The target is the preprotein translocase subunit SecB from an unclassified Flavobacterium.

Target sequence: MENKDQISFGLRKITTEQFAIIESAFDKANQNIQIGNGLRFGFNLEKRVITVLLSVQFNQDKGPFLLLEIGCLFEIIPEHWKTLYDEDTKEIKIPIALARHLVVLAMGTLRGVLHAKTENTPFNMFLLPTINVTEMVKEDVTIKTIDSVELK

Starting minibinder: DDNVAGAEVKVYWFKDEKGKKAALFQIYFIDKKGNKGMPWFSKVLPEEGGLTRELAYRRIKRLLEKLKKKIPNKKIYEEVKRQVEEIFAQ

Computed backbone of the complex, before any changes:
């Protein structure tokens, strides 16, 4: 069944924003590892891009020992961009369903990049855990473009 | 944020993929119970231009002290990011 209200987009670019292996912060004997995730959204008005910036950080007592942040740049077709961006309010509003879909795609990308970046190191055993995207994105995402720095 | 009670700057030195010295610079906001979550800002910066770990830490700590007073979280984050990139662009 077609849904004519669906937003058409394409993944145009993947970036590695930050990557660090901090061996001095890792204690092999310590089994207590805390894992955290970060999520934020970026934009480019001229290119009609929504960027999902997604990160994972593995910590022990001394701090982070493994960190990766990527960006996934999604271009929205012009016809659908008009439903997201309000020129009068200068706001981008990403419906919750679209936002969750983009985060799911970025989650898979983050998992793959983490694997590749740590391949042939002792840290390859650290995988991105299964994460509840519904809990990460609980509502529509609004970006006030005046209050935010645009990604180029 | 209405739960923010303080901020902390952390710098972690490591070797990057090319074997060169780099720093992970992070800014955390601290809630009223003393808890930190994920950092508000993370940046991997190369060591270059005579900038030392200690000098970078002091400049950015000073910047954070100026910016955290009653400014909204998103504005603090973006301004800190902008000024950190400026400090390391020299």
């Amino acid at each position: 069944m077609e849904n004519k209200d669906q937003i058409s987009f394409g993944l145009r670019k993947i970036t590695t924003e930050q990557f660090a292996i901090i061996e001095s912060a890792f204690d092999k004997a310590n089994q207590n590892i805390q894992i955290g995730n970060g999520l934020r959204f970026g934009f480019n008005l001229e290119k009609r891009v929504i960027t999902v910036l997604l990160s994972v950080q593995f910590n022990q007592d001394k701090g982070p020992f493994l960190l990766l942040e990527i960006g996934c740049l999604f271009e929205i077709i012009p016809e659908h961009w008009k439903t997201l961006y309000d020129e009068d309010t200068k706001e981008i509003k990403i419906p919750i369903a679209l936002a969750r879909h983009l985060v799911v795609l970025a989650m898979g990308t983050l998992r793959g990049v983490l694997h590749a970046k740590t391949e042939n190191t002792p840290f390859n055993m650290f995988l991105l855990p299964t994460i509840n995207v519904t809990e990460m994105v609980k509502e529509d995402v609004t970006i006030k473009t005046i209050d935010s720095v645009e990604l180029k | 944020d209405d739960n923010v009670a303080g901020a902390e700057v952390k710098v972690y030195w490591f070797k990057d993929e090319k074997g060169k010295k780099a720093a992970l610079f992070q800014i955390y906001f601290i809630d009223k119970k003393g808890n930190k979550g994920m950092p508000w800002f993370s940046k991997v910066l190369p060591e270059e231009g005579g900038l030392t770990r200690e000098l970078a830490y002091r400049r950015i700590k000073r910047l954070l002290e100026k910016l955290k007073k009653k400014i909204p979280n998103k504005k603090i984050y973006e301004e800190v990011k902008r000024q950190v990139e400026e400090i390391f662009a020299q």

Every structure and change in binding described here is computed by a model, not measured.

Problem: The binder's Tyr12, on its first strand, rests against target Ile22, Gly63 and Pro64. Would Y12M be a gain or a loss for predicted binding?

Solution: A large loss. Met12 keeps target Ile22 and reaches Ala25 but leaves Gly63 and Pro64, which a broad ring probably covers better. Binder Ser42 gains hydrogen bonds, while binder Glu17 loses its salt bridge to target Lys117.

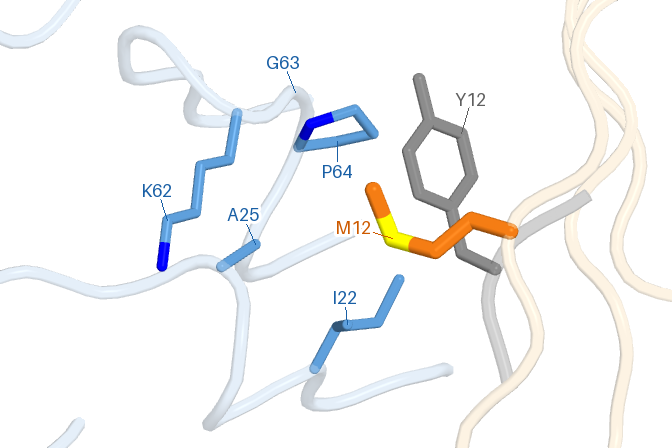
Y12M, with the old side chain gray, the new one orange, and target residues including Ile22 and Pro64 blue. Throughout, dashed lines are the polar contacts of just the one model drawn; some don't hold up in repeat predictions, and the text doesn't count them.

Problem: Leu24, on the binder's second strand, touches target Ile22. Is modelled binding preserved in the L24F variant?

Solution: No, it falls sharply. Phe24 adds target Gln57, Pro64 and Leu67, but binder Glu17 and Met38 lose contacts. The bulkier ring may disturb the fit elsewhere.

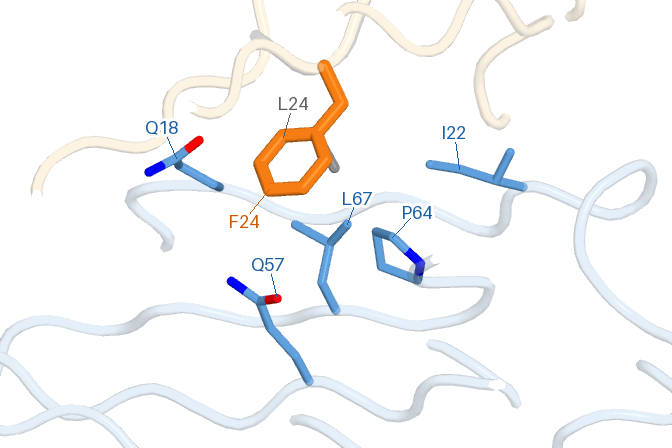
L24F beside target Ile22, Gln57, Pro64 and Leu67.

Problem: Val44, on the binder's third strand, meets target Gln18 through packing and a backbone hydrogen bond. In what direction, if any, would V44I move predicted binding?

Solution: Upward, making this design the current lead. Ile44 retains those contacts and reaches target Phe19 and Ala20, while binder Ser42 gains a backbone hydrogen bond to Gln18. The extra carbon likely fills space along the target strand.

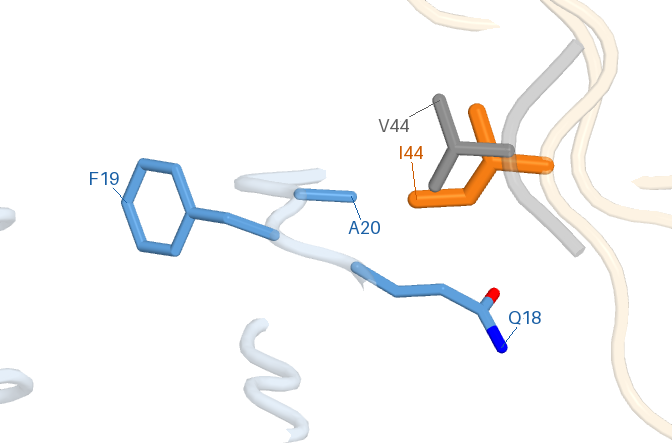
V44I beside target Gln18, Phe19 and Ala20.

Problem: The binder's second-strand Gln26 hydrogen-bonds to target Gln57, and its loop residue Met38 lies against target Gly36, Asn37 and Gln57. Would Q26Y with M38Y be a gain or a loss for computed binding?

Solution: A large loss. The model cannot place the binder reliably, so new contacts are unknown. Two rigid rings may crowd Gln57, though neither replacement can be blamed alone.

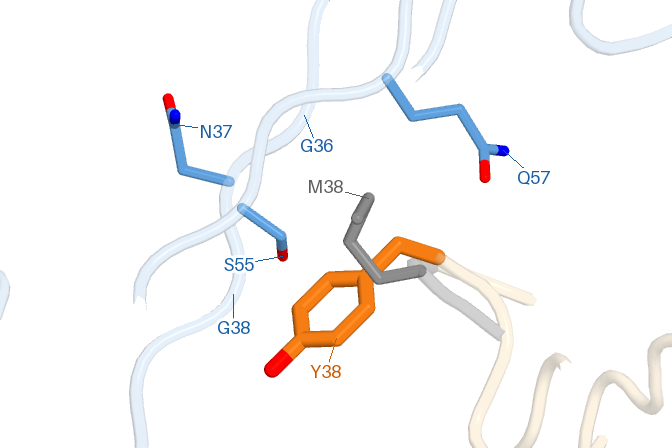
M38Y laid onto the earlier design's pose, near target Gly36, Asn37 and Gln57.

Problem: Neither Trp40, on the binder's third strand, nor Arg59, in its first helix, touches the target consistently. Is predicted binding preserved with W40A and R59Q?

Solution: Preserved and improved, so both join the current lead. Neither new residue makes a lasting contact. Binder Ser42 gains another hydrogen bond to target Gln18, while Ile44 loses its backbone bond there. This exchange does not clearly explain the gain, and the replacements' effects cannot be separated.

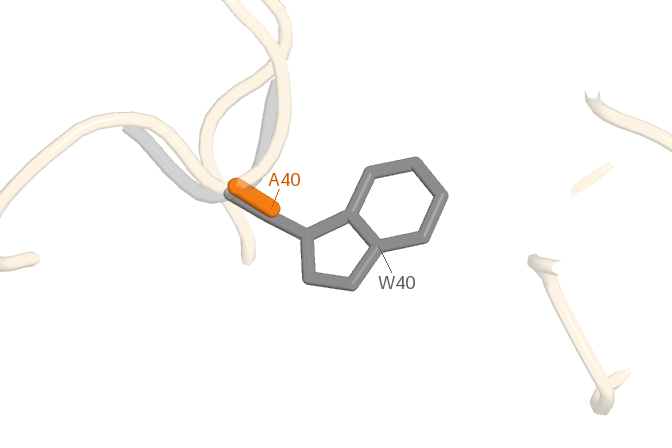
W40A, with no target residue close enough to draw.

Problem: The binder's first-strand Phe14 sits against target Ala20 and Ile22, while its third-strand Lys43 only grazes target Gln18. Which way, if any, would F14R with K43R move modelled binding?

Solution: Steeply downward, and no dependable bound arrangement emerges. Putting a charge on a nonpolar patch is a plausible cause, but K43R may contribute.

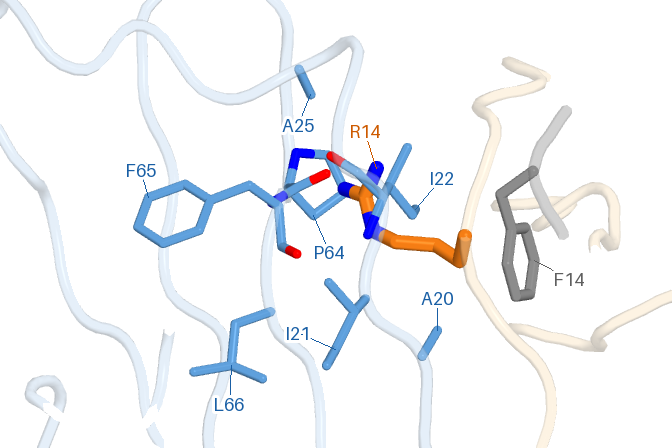
F14R laid onto the earlier design's pose, near target Ala20, Ile21 and Ile22.

Problem: Binder Gln26 hydrogen-bonds to target Gln57, and the binder's third-strand Ser42 to target Gln18. Would Q26N with S42P help or hurt predicted binding?

Solution: The pair hurts it greatly. Asn26 merely brushes target Gln57 and Pro64, and Pro42 keeps only a backbone bond to Gln18. Binder Tyr28 and Met38 also lose Gln57, although Leu24 and Ile44 gain contacts. A shorter amide and a missing hydroxyl could both weaken the polar network.

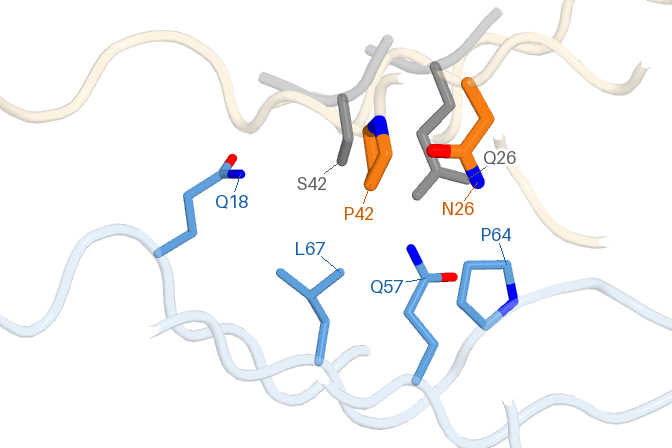
S42P and Q26N with target Gln18, Gln57, Pro64 and Leu67.

Problem: Lys21, on the binder's second strand, has no regular contact with the target. Does computed binding survive K21P?

Solution: Yes, it is essentially preserved, and the current lead stays unchanged. Pro21 makes no consistent contact either, which may be why the replacement matters so little.

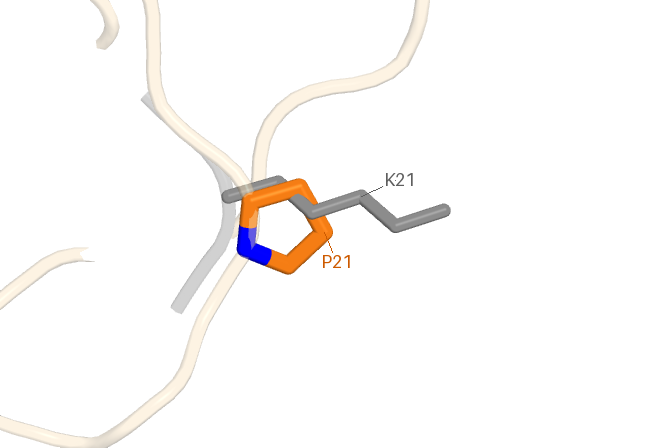
K21P, with no target residue within drawing range.

Problem: Binder Phe14 covers target Ala20 and Ile22. In what direction, if any, would F14E move predicted binding?

Solution: Far downward. The model finds no trustworthy placement for the binder. Burying a carboxylate is costly, and since the arginine design also fares poorly, this patch probably favors a nonpolar partner over either charge.

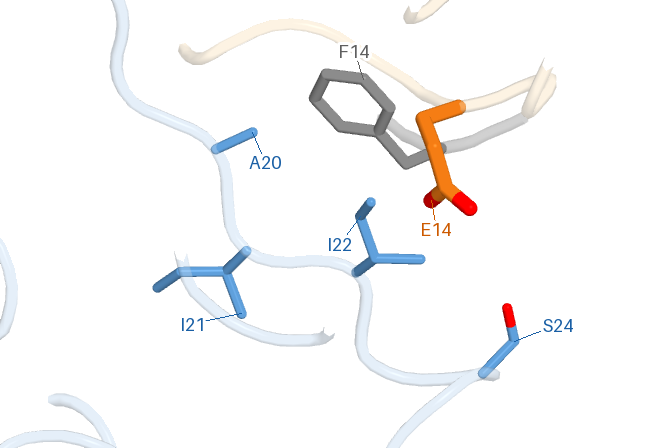
F14E beside target Ala20, Ile21, Ile22 and Ser24.

Problem: Binder Gln26 shares a hydrogen bond with target Gln57. Would Q26E be a gain or a loss for modelled binding?

Solution: A loss. Glu26 keeps the bond and binder Pro39 gains contact with Gln57, but binder Tyr28 loses its bond there, and Glu17 parts from target Phe19 and Lys117. Glutamate has glutamine's reach but is charged and cannot donate a side-chain hydrogen bond, which may unsettle its neighbors.

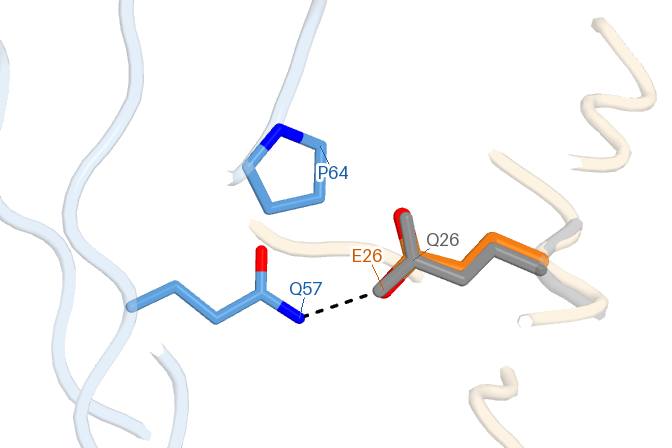
Q26E beside target Gln57 and Pro64.

Problem: Tyr28, on the binder's second strand, also hydrogen-bonds to target Gln57. Is predicted binding preserved in the Y28F variant?

Solution: No, it is greatly reduced. Phe28 has no persistent target contact. At target Gln18, binder Ser42 loses a hydrogen bond while Ile44 regains its backbone bond. Only a hydroxyl is removed, so its link to Gln57 appears important.

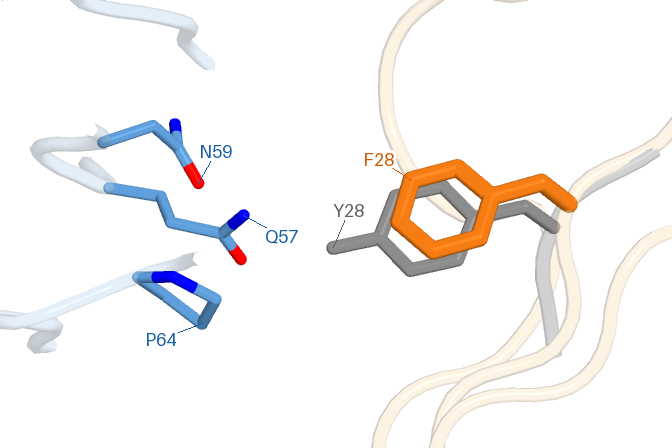
Y28F beside target Gln57, Asn59 and Pro64.

Problem: In the current lead, binder Leu24 touches both Ile22 and Leu67 of the target. Which way, if any, would L24F move computed binding in this setting?

Solution: Sharply downward again. Phe24 adds target Pro64, but binder Met38 loses target Gln57, and Ser42 loses a hydrogen bond to target Gln18. In both settings the ring gains contacts while other residues lose them, suggesting it is too large.

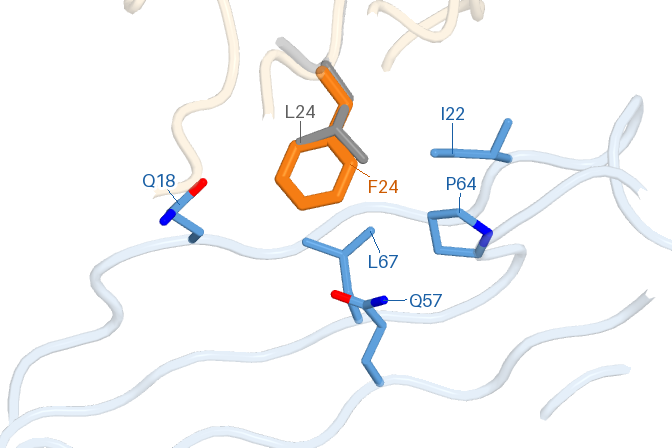
L24F among target Gln18, Ile22, Gln57, Pro64 and Leu67.

Problem: Glu17, in a binder loop, leans on target Phe19 and forms a salt bridge with Lys117, while binder Ser42 hydrogen-bonds to target Gln18. Would E17D with S42A raise or lower predicted binding?

Solution: The pair lowers it markedly. Asp17 makes no stable contact, and Ala42 scarcely reaches Gln18. Aspartate may be too short for the salt bridge, and alanine lacks a hydroxyl, but their shares of the loss are unknown.

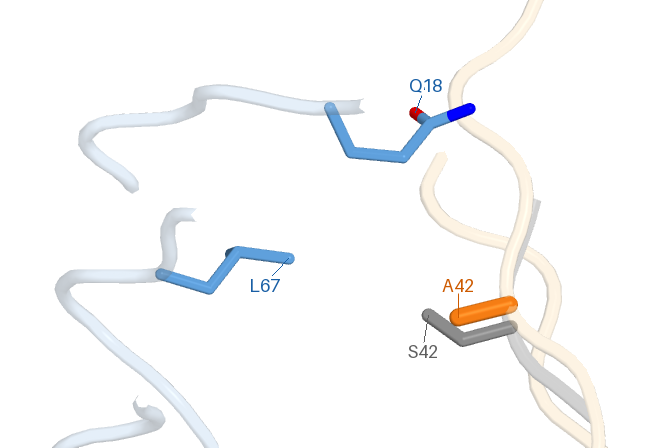
S42A beside target Gln18 and Leu67.

Problem: Lys10, on the binder's first strand, makes no sustained target contact. Is modelled binding preserved with K10G?

Solution: Preserved and improved, and this design becomes the current lead. Gly10 does not engage the target either, but binder Leu24 now reaches target Pro64. Removing a long, charged side chain might let the sheet settle differently, though the contacts give only this indirect clue.

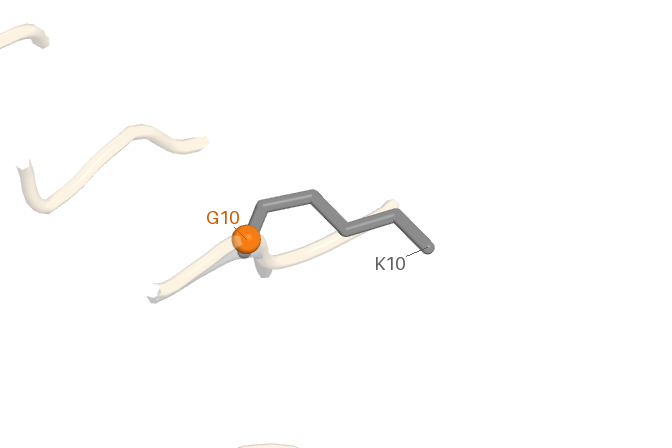
K10G, with no target residue near enough to show.

Problem: Leu55 and Lys70, in the binder's first helix, both lack consistent target contacts. In what direction, if any, would L55Q with K70Y move predicted binding?

Solution: It stays about where it is, and neither replacement is kept. Gln55 and Tyr70 also remain out of the interface, the likely reason for so little change.

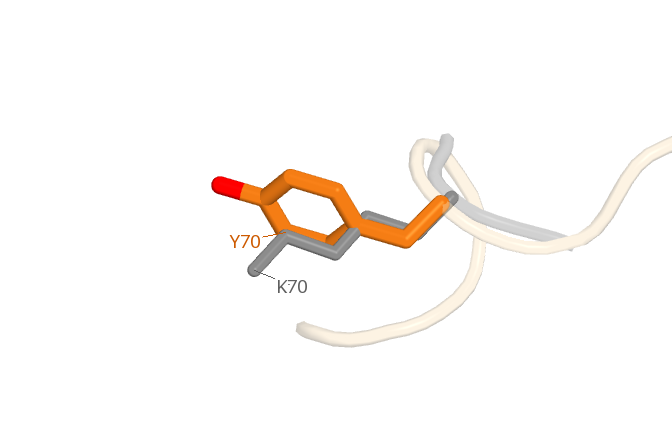
K70Y, with no target residue close enough to appear.

Problem: Binder Phe14 now lies against target Ala20, Ile21 and Ile22, and binder Leu24 against target Ile22, Pro64 and Leu67. Would F14L with L24G be a gain or a loss for computed binding?

Solution: A large loss, with no reliable model of the complex. Shrinking both side chains probably strips away too much nonpolar surface around Ile22, though this design cannot separate their effects.

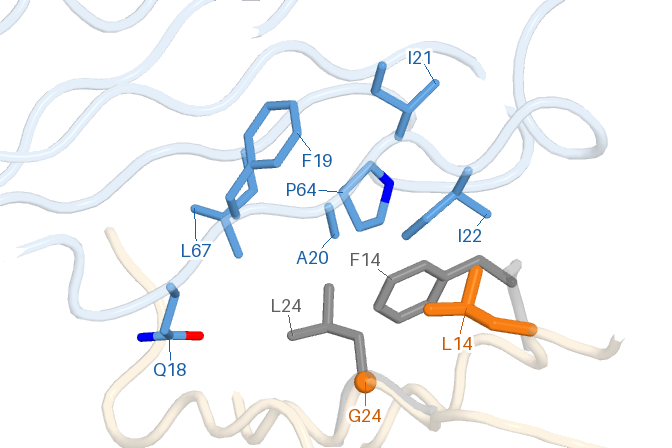
F14L and L24G laid onto the earlier design's pose, near target Ala20, Ile22, Pro64 and Leu67.

The best design overall carries K10G, W40A, V44I and R59Q. It is predicted to bind far better than the start, and its interface is modelled with confidence.

Final sequence: DDNVAGAEVGVYWFKDEKGKKAALFQIYFIDKKGNKGMPAFSKILPEEGGLTRELAYRQIKRLLEKLKKKIPNKKIYEEVKRQVEEIFAQ

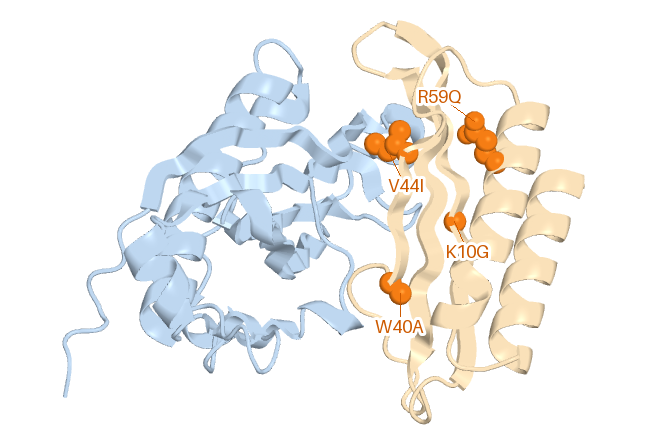
The whole final complex, with the target pale blue, the binder pale orange and side chains that differ from the start as orange spheres.

The predictions favor a binder sheet that lays well-sized nonpolar side chains over the target's strand from Phe19 to Ile22 and over nearby Pro64 and Leu67. On the binder, that means the aromatic rings of Tyr12 and Phe14, leucine rather than phenylalanine at 24, and isoleucine rather than valine at 44. Binder Met38 adds flexible packing against target Gly36, Asn37 and Gln57.

They also favor polar groups with suitable reach: the binder's Gln26 amide and Tyr28 hydroxyl for target Gln57, its Ser42 for target Gln18, and its Glu17 for target Lys117. The case for Glu17, Met38 and Ser42 rests on contacts and paired replacements, so it is less direct.

The modelled results argue against charge at binder positions 14 and 26, extra bulk at 24, losing the ring at 12 or the hydroxyl at 28, and shrinking 14 and 24 together. Positions without direct target contact appear more tolerant, and some replacements there improve predicted binding.